Nanobody recognition of a bacterial clan AA aspartic protease

The target was a bacterial clan AA aspartic protease: MGLTYAEIELANAGEIYLAQRGYMIPENIKRKTVKALVDSAYMLAINEQIKDELNLLKVDEQLAELADGSKIKLEIVGPVEVRFENRRANVDAMVLPGDSEVLLGAVPLEELDVVILPSEQRLVVNPASPDIAKKSLK

The starting design was this nanobody: QVQLVESGGGLVQVGGSLRLSCVVSGSVSSIRIQGWYRQAPGKRREMVADILEFGILFYAGSVKGRFTISRDNAKKTSYLQMNNVKPEDTGVYYCRLISEGLYWGQGTQVTVSS

Predicted starting complex, target first:
């Protein structure tokens, strides 16, 4: 079965908030459109270049284990606004080393209320509710 | 061409241990992400553990500290060591591979009994 990719737009949700409060000109908000591998992880994963380009700030860290048994600290940055078509969600992202591929994981997929069409290798907004996201409260 | 075959499932008592194996057969150009998922009756399939790029191990919160994922590249095999199992660990366990495509195994049943 082939891989599903989606074009998503990422932005620093903190900068969006500052612009709404009048502390930043909206045109100065950093945004970046990226190709993300869909359903590839638990959360949104980005790389160090994207973190820097979007001025994303560390909000947490997670101790991760490497396959050789050693441990590293992964930064968690955010909040990140993720946009796909008429959907948006604010999520945190883990920062993978180097120029790692962007991974659009289960958490952001659920928040966006989108559906994978595996035979078409496409991500689409939920066709049962195309204009408004439906989210499970449980 | 590419096939994933799970083994090692079965019945295990609460607090016990079980080791799952997944053998990759066929020609794979490169493995990017490799992991284990599970599905309990009436629930969605959920991630259990992944080996991401650069060998980074990531675990679902519900299994962290109890389960360990590992890989033997020479044998093209991944393992899920399940320790201190709980009734909520019952389900069908699937291995998954991301390389040039997305591949799933057929699944192996794990049943935790008291």
């Amino acid at each position: 079965m082939g891989l599903t990719y989606a074009e998503i737009e990422l932005a620093n949700a903190g900068e969006i908030y500052l612009a709404q409060r009048g502390y930043m000109i909206p045109e100065n908000i950093k945004r970046k459109t990226v190709k993300a591998l869909v359903d590839s992880a638990y959360m949104l994963a980005i790389n160090e270049q994207i973190k820097d380009e979007l001025n994303l700030l560390k909000v947490d860290e997670q101790l991760a284990e490497l396959a050789d048994g050693s441990k590293i600290k992964l930064e968690i940055v955010g909040p990140v606004e993720v946009r796909f078509e008429n959907r948006r969600a604010n999520v945190d992202a883990m920062v993978l080393p180097g120029d790692s591929e962007v991974l659009l994981g289960a958490v952001p997929l659920e928040e966006l209320d989108v559906v994978i069409l595996p035979s078409e290798q496409r991500l689409v907004v939920n066709p049962a509710s195309p204009d408004i996201a439906k989210k499970s409260l449980k | 061409q590419v096939q994933l075959v799970e083994s090692g499932g079965g019945l295990v008592q609460v607090g016990g241990s079980l080791r799952l194996s997944c053998v990759v057969s066929g020609s794979v150009s490169s493995i990017r992400i490799q992991g284990w998922y599970r599905q309990a009756p009436g629930k969605r399939r959920e991630m259990v553990a992944d080996i991401l790029e650069f060998g980074i191990l990531f675990y679902a919160g519900s299994v962290k500290g109890r389960f360990t994922i590992s890989r033997d590249n020479a044998k093209k095999t991944s393992y899920l060591q399940m320790n201190n199992v709980k009734p909520e660990d019952t389900g069908v366990y699937y291995c998954r591979l991301i390389s040039e495509g997305l591949y799933w195994g057929q699944g192996t049943q794990v049943t935790v009994s008291s």

All structures and effects on binding were computed, and none was tested experimentally. Numbering is sequential along each chain, not by an antibody scheme.

In the starting complex, CDR2 residues Gly55 and Leu57 paired their backbones with target Ala67 and Glu65. Beside them, binder Phe54, Ile56 and Phe58 covered a largely nonpolar surface including target Tyr42, Leu66 and Pro97. CDR1 Arg32 formed a salt bridge with target Glu101, while CDR3 Ile98 rested against target Leu3 and Leu37.

1. The first candidate, R32K, D50S, L52F and L57Y, was predicted to bind far worse than the start. Binder Arg32 had bonded to target Tyr5 and Glu101, and binder Leu57 had lain along the target strand from Glu65. No reliable pose emerged to show which edit mattered.

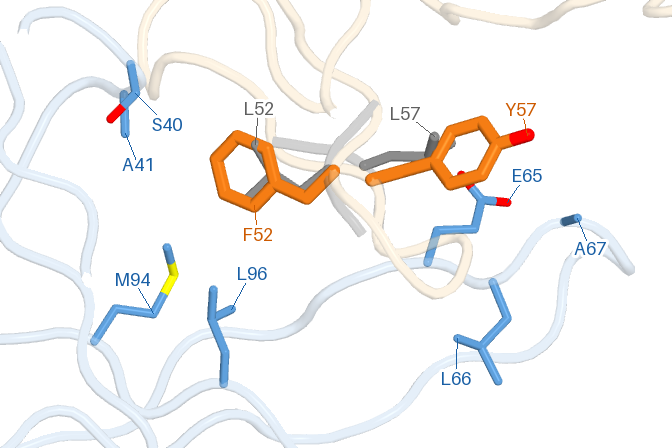
L57Y and L52F near target Glu65, Leu66, Met94 and Leu96, with old side chains gray, new ones orange and target residues blue. Throughout, dashed lines are the polar contacts of just the one model drawn; the description keeps to bonds found in a majority of the models.

2. S29G, E53R, F54Y and L57I were predicted to strengthen binding and were carried forward. Binder Glu53 had sat near the like charge of target Glu101, whereas the arginine formed a salt bridge with target Asp99. The new tyrosine also hydrogen-bonded to that aspartate, and the isoleucine preserved the strand contacts. A better match to this acidic loop probably helped, though no edit was isolated.

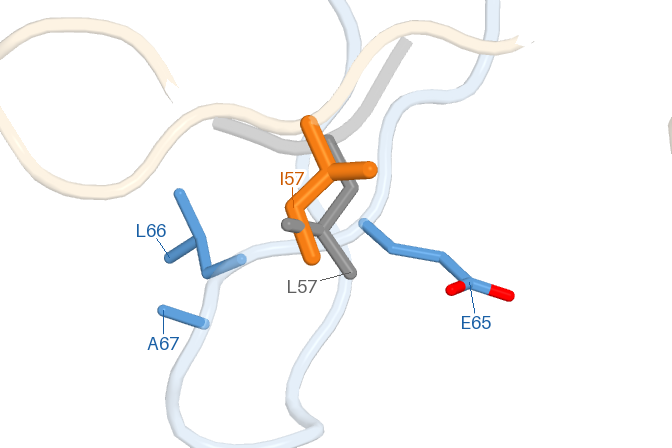
L57I beside target Glu65, Leu66 and Ala67.

3. With G55P, I56A, F58V and L102I, predicted affinity fell far below that of the best design so far. The candidate could not be placed confidently. Proline lacks a backbone hydrogen-bond donor and may have disturbed pairing with target Ala67, while the smaller side chains may have uncovered target Leu66 and Met94.

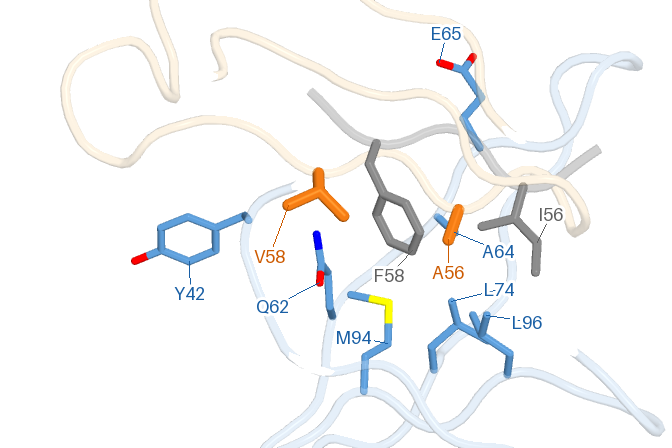
I56A and F58V near target Tyr42, Leu74, Met94 and Leu96.

4. G101A was favored by the calculation and retained. Glycine and alanine both only grazed target Met1 and Leu3, so the contacts did not explain the gain.

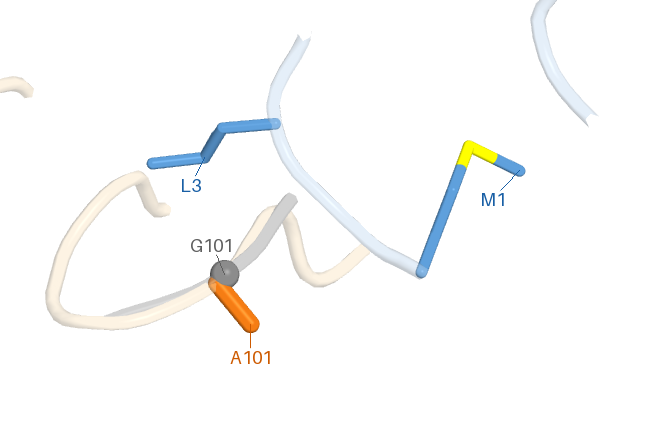
G101A beside target Met1 and Leu3.

5. I33F, I98F and S99G were predicted to be very damaging. Binder Ile98 had fitted against target Leu3 and Leu37, while the other two sites made little contact. Two added rings may have crowded the interface, but there was no dependable pose to confirm it.

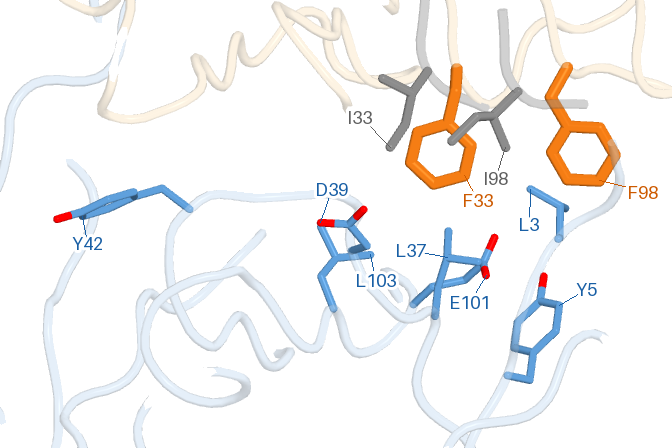
I33F and I98F among target Leu3, Leu37, Asp39 and Tyr42.

6. G55W, I57Y and S99V were strongly disfavored by the calculation, and the pose became uncertain. Binder Gly55 and Ile57 had supplied the backbone bonds to target Ala67 and Glu65, a close pairing that bulky rings might obstruct.

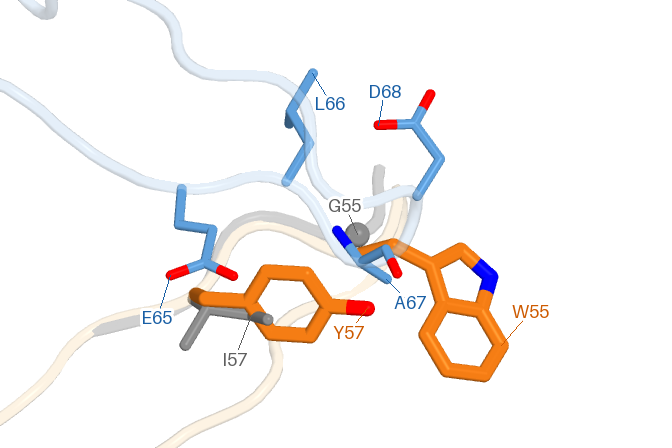
I57Y and G55W, laid onto the earlier pose, with target Glu65 through Asp68.

7. Predicted affinity rose with R96I, I98K and E100A, making this the best design so far. The binder shifted, giving up salt bridges to target Asp39 and Glu101, along with the packing of its own Ile98. Framework Arg44, Arg45 and Met47 now met target Pro118, Met1 and Tyr42, respectively. The new side chains made little contact, so the benefit may have come from repositioning.

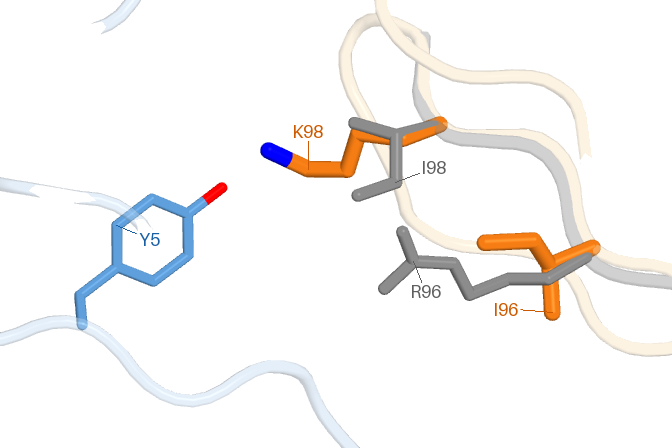
I98K and R96I with target Tyr5, the old binder laid onto the new pose.

8. D50T, Y54E and Y59W were predicted to weaken binding greatly. The side chains at binder positions 50 and 54 exchanged hydrogen bonds to target Tyr42 and Asp99 for bonds to target Ser40 and Ser100. The glutamate also brought negative charge to an acidic loop, a plausible penalty.

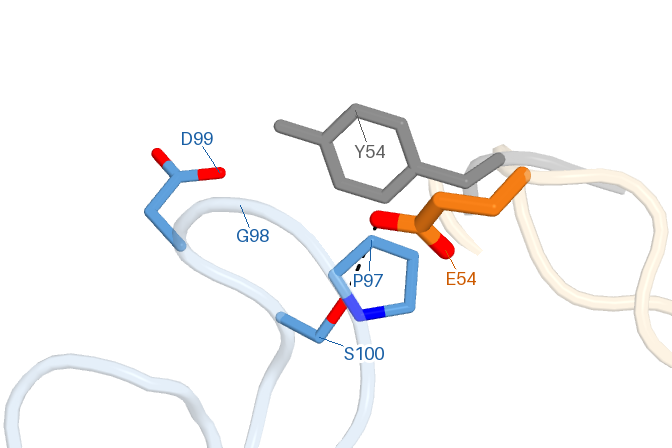
Y54E beside target Pro97 through Ser100.

9. The candidate carrying R32N, L52Q, F58Y and L102F was predicted to bind much worse. In a shifted pose, binder positions 52 and 58 left target Leu103, and the phenylalanine lost the leucine's hold on target Gly2 and Leu3. Several framework contacts also disappeared, and new hydrogen bonds to target Val38 and Tyr42 apparently did not compensate.

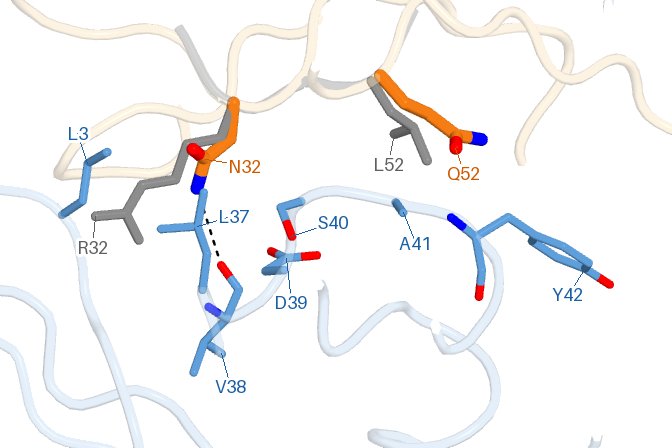
R32N and L52Q with target Leu3 and Leu37 through Tyr42, the old binder laid onto the new pose.

10. Y54F alone lowered predicted affinity sharply. The ring still lay on target Pro97 and Gly98, but without its hydroxyl it could not bond to target Asp99. Binder Asp50 and Leu52 also lost packing. This isolated edit suggested that the hydroxyl mattered, perhaps partly by seating CDR2.

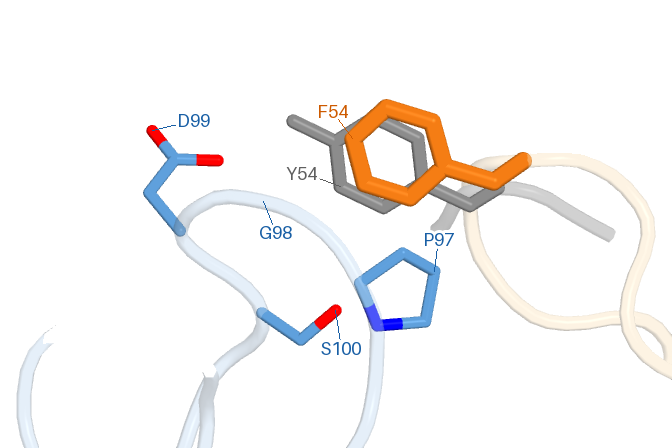
Y54F beside target Pro97 through Ser100.

11. I33P was predicted to be highly damaging and left no reliable pose. The isoleucine had only brushed target Leu3, Leu37 and Glu101, so distortion of the binder backbone seemed a likelier cause than lost contact.

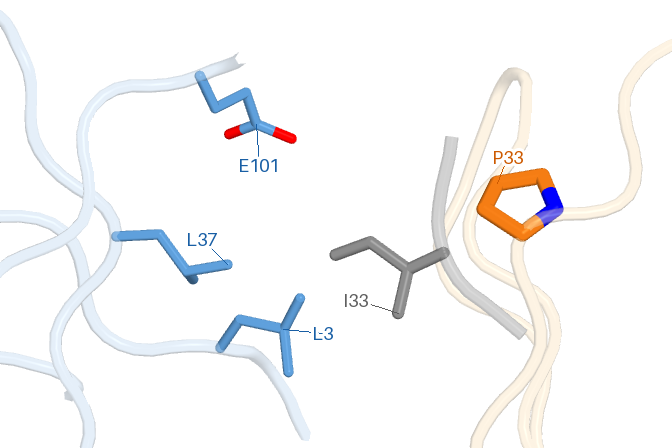
I33P, laid onto the earlier pose, near target Leu3, Leu37 and Glu101.

12. The calculation heavily disfavored nothing in isolation here, since D50V, R53Y, Y54F and Y59N came together, but the set was predicted to bind far worse. Binder Tyr53 offered target Asp99 a hydrogen bond in place of a salt bridge, and binder Phe54 offered it none. The valine also lost the bond to target Tyr42.

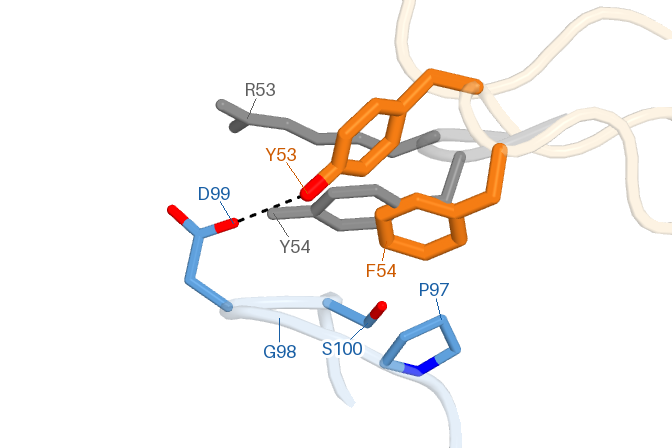
Y54F and R53Y beside target Pro97 through Ser100.

13. D50E, R53K and Y59N brought a large fall in predicted affinity. Lysine kept the salt bridge to target Asp99, but the longer glutamate lost target Tyr42 and approached target Asp39, where repulsion was plausible. Binder Met47 and Phe58 also came away from that tyrosine.

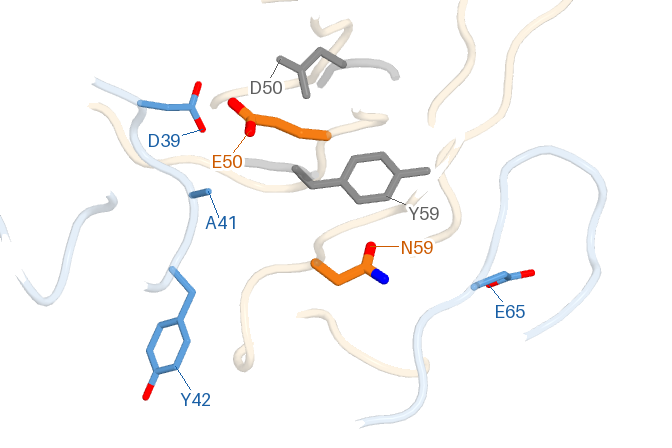
D50E and Y59N near target Asp39, Ala41, Tyr42 and Glu65.

14. I33R was predicted to bind far worse. Where isoleucine had made little contact, arginine gained a salt bridge to target Glu101, but binder Asp50 and Leu52 lost their packing against target Tyr42 and Leu103. Accommodating the long, charged side chain apparently cost more than the bridge returned.

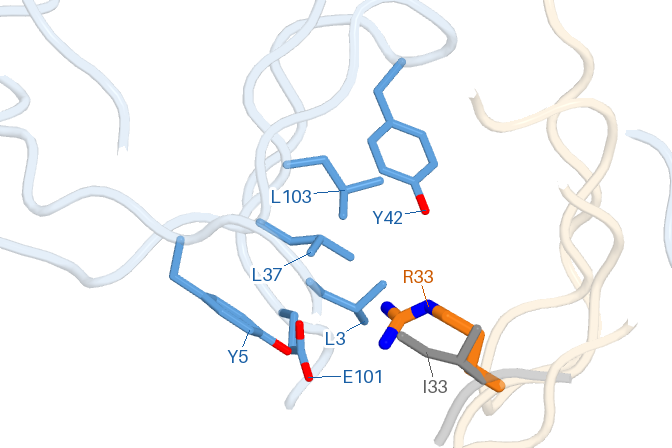
I33R among target Leu3, Tyr42, Glu101 and Leu103.

15. Y54V was predicted to weaken binding. Valine retained contact with target Pro97 but lost target Gly98 and the bond to target Asp99, again suggesting a role for the hydroxyl. The contacts did not clearly explain why it cost less than phenylalanine.

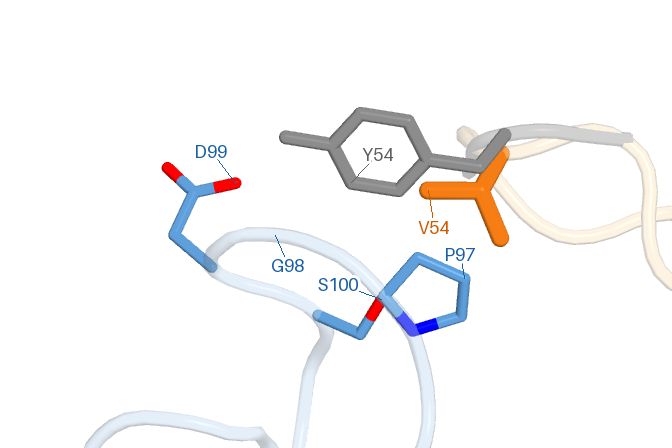
Y54V beside target Pro97 through Ser100.

16. Y54D, K98I, A101S and L102D were strongly disfavored by the calculation. Binder Ile98 regained target Leu3 and Leu37, and binder Asp102 bonded to target Tyr5. However, hydrogen bonds to target Asp99 and Tyr42 were lost, and binder Asp54 may have been repelled by the acidic loop.

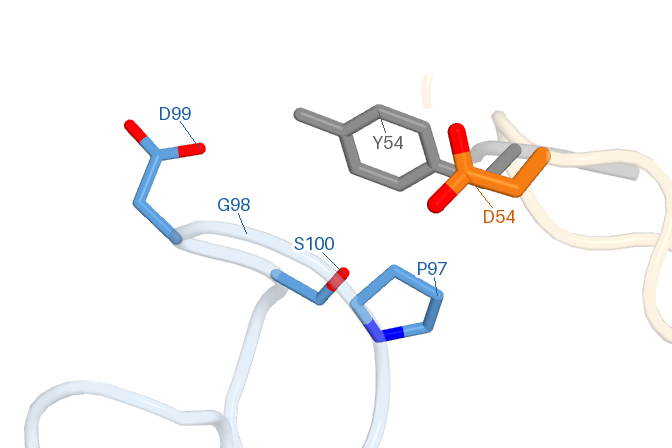
Y54D beside target Pro97 through Ser100.

17. With I56R, predicted affinity fell steeply and the binder could not be placed reliably. Isoleucine had nestled against target Leu66 and Pro97, a nonpolar site probably ill suited to a long, charged side chain.

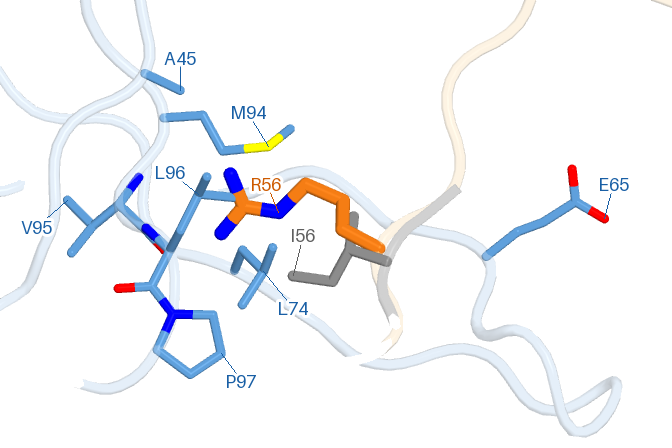
I56R, laid onto the earlier pose, near target Leu74, Met94, Leu96 and Pro97.

The best design overall was candidate 7, which carried S29G, E53R, F54Y, L57I, R96I, I98K, E100A and G101A. It had a confidently modeled interface and was predicted to bind far better than the start: QVQLVESGGGLVQVGGSLRLSCVVSGSVGSIRIQGWYRQAPGKRREMVADILRYGIIFYAGSVKGRFTISRDNAKKTSYLQMNNVKPEDTGVYYCILKSAALYWGQGTQVTVSS

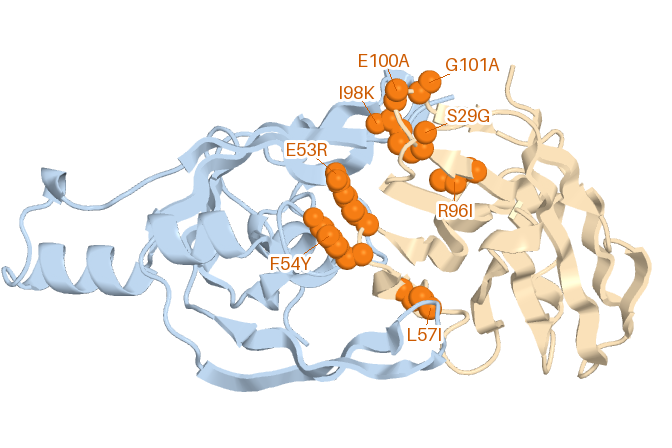
The final complex, with the target pale blue, the binder pale orange and side chains that differ from the start as orange spheres.

The predictions favored an interface centered on CDR2. Binder Gly55 and Ile57 paired with the backbone of target Ala67 and Glu65, while nonpolar binder Leu52, Ile56 and Phe58 covered target Leu103, Leu66, Pro97 and Tyr42. Target Asp99 was best served by a positive side chain at binder position 53 and a tyrosine at 54, the latter supported by single edits. The short binder Asp50 bonded to target Tyr42, and alanine was preferred to glycine at binder position 101. Binder Leu102 and the framework extended the interface to the target's N-terminus and Pro118.

The predictions argued against proline or arginine at binder position 33, arginine at 56 and removal of the hydroxyl at 54. Less certainly, because those edits came in groups, they also disfavored acidic side chains facing the acidic loop and proline or bulky rings along the paired strand.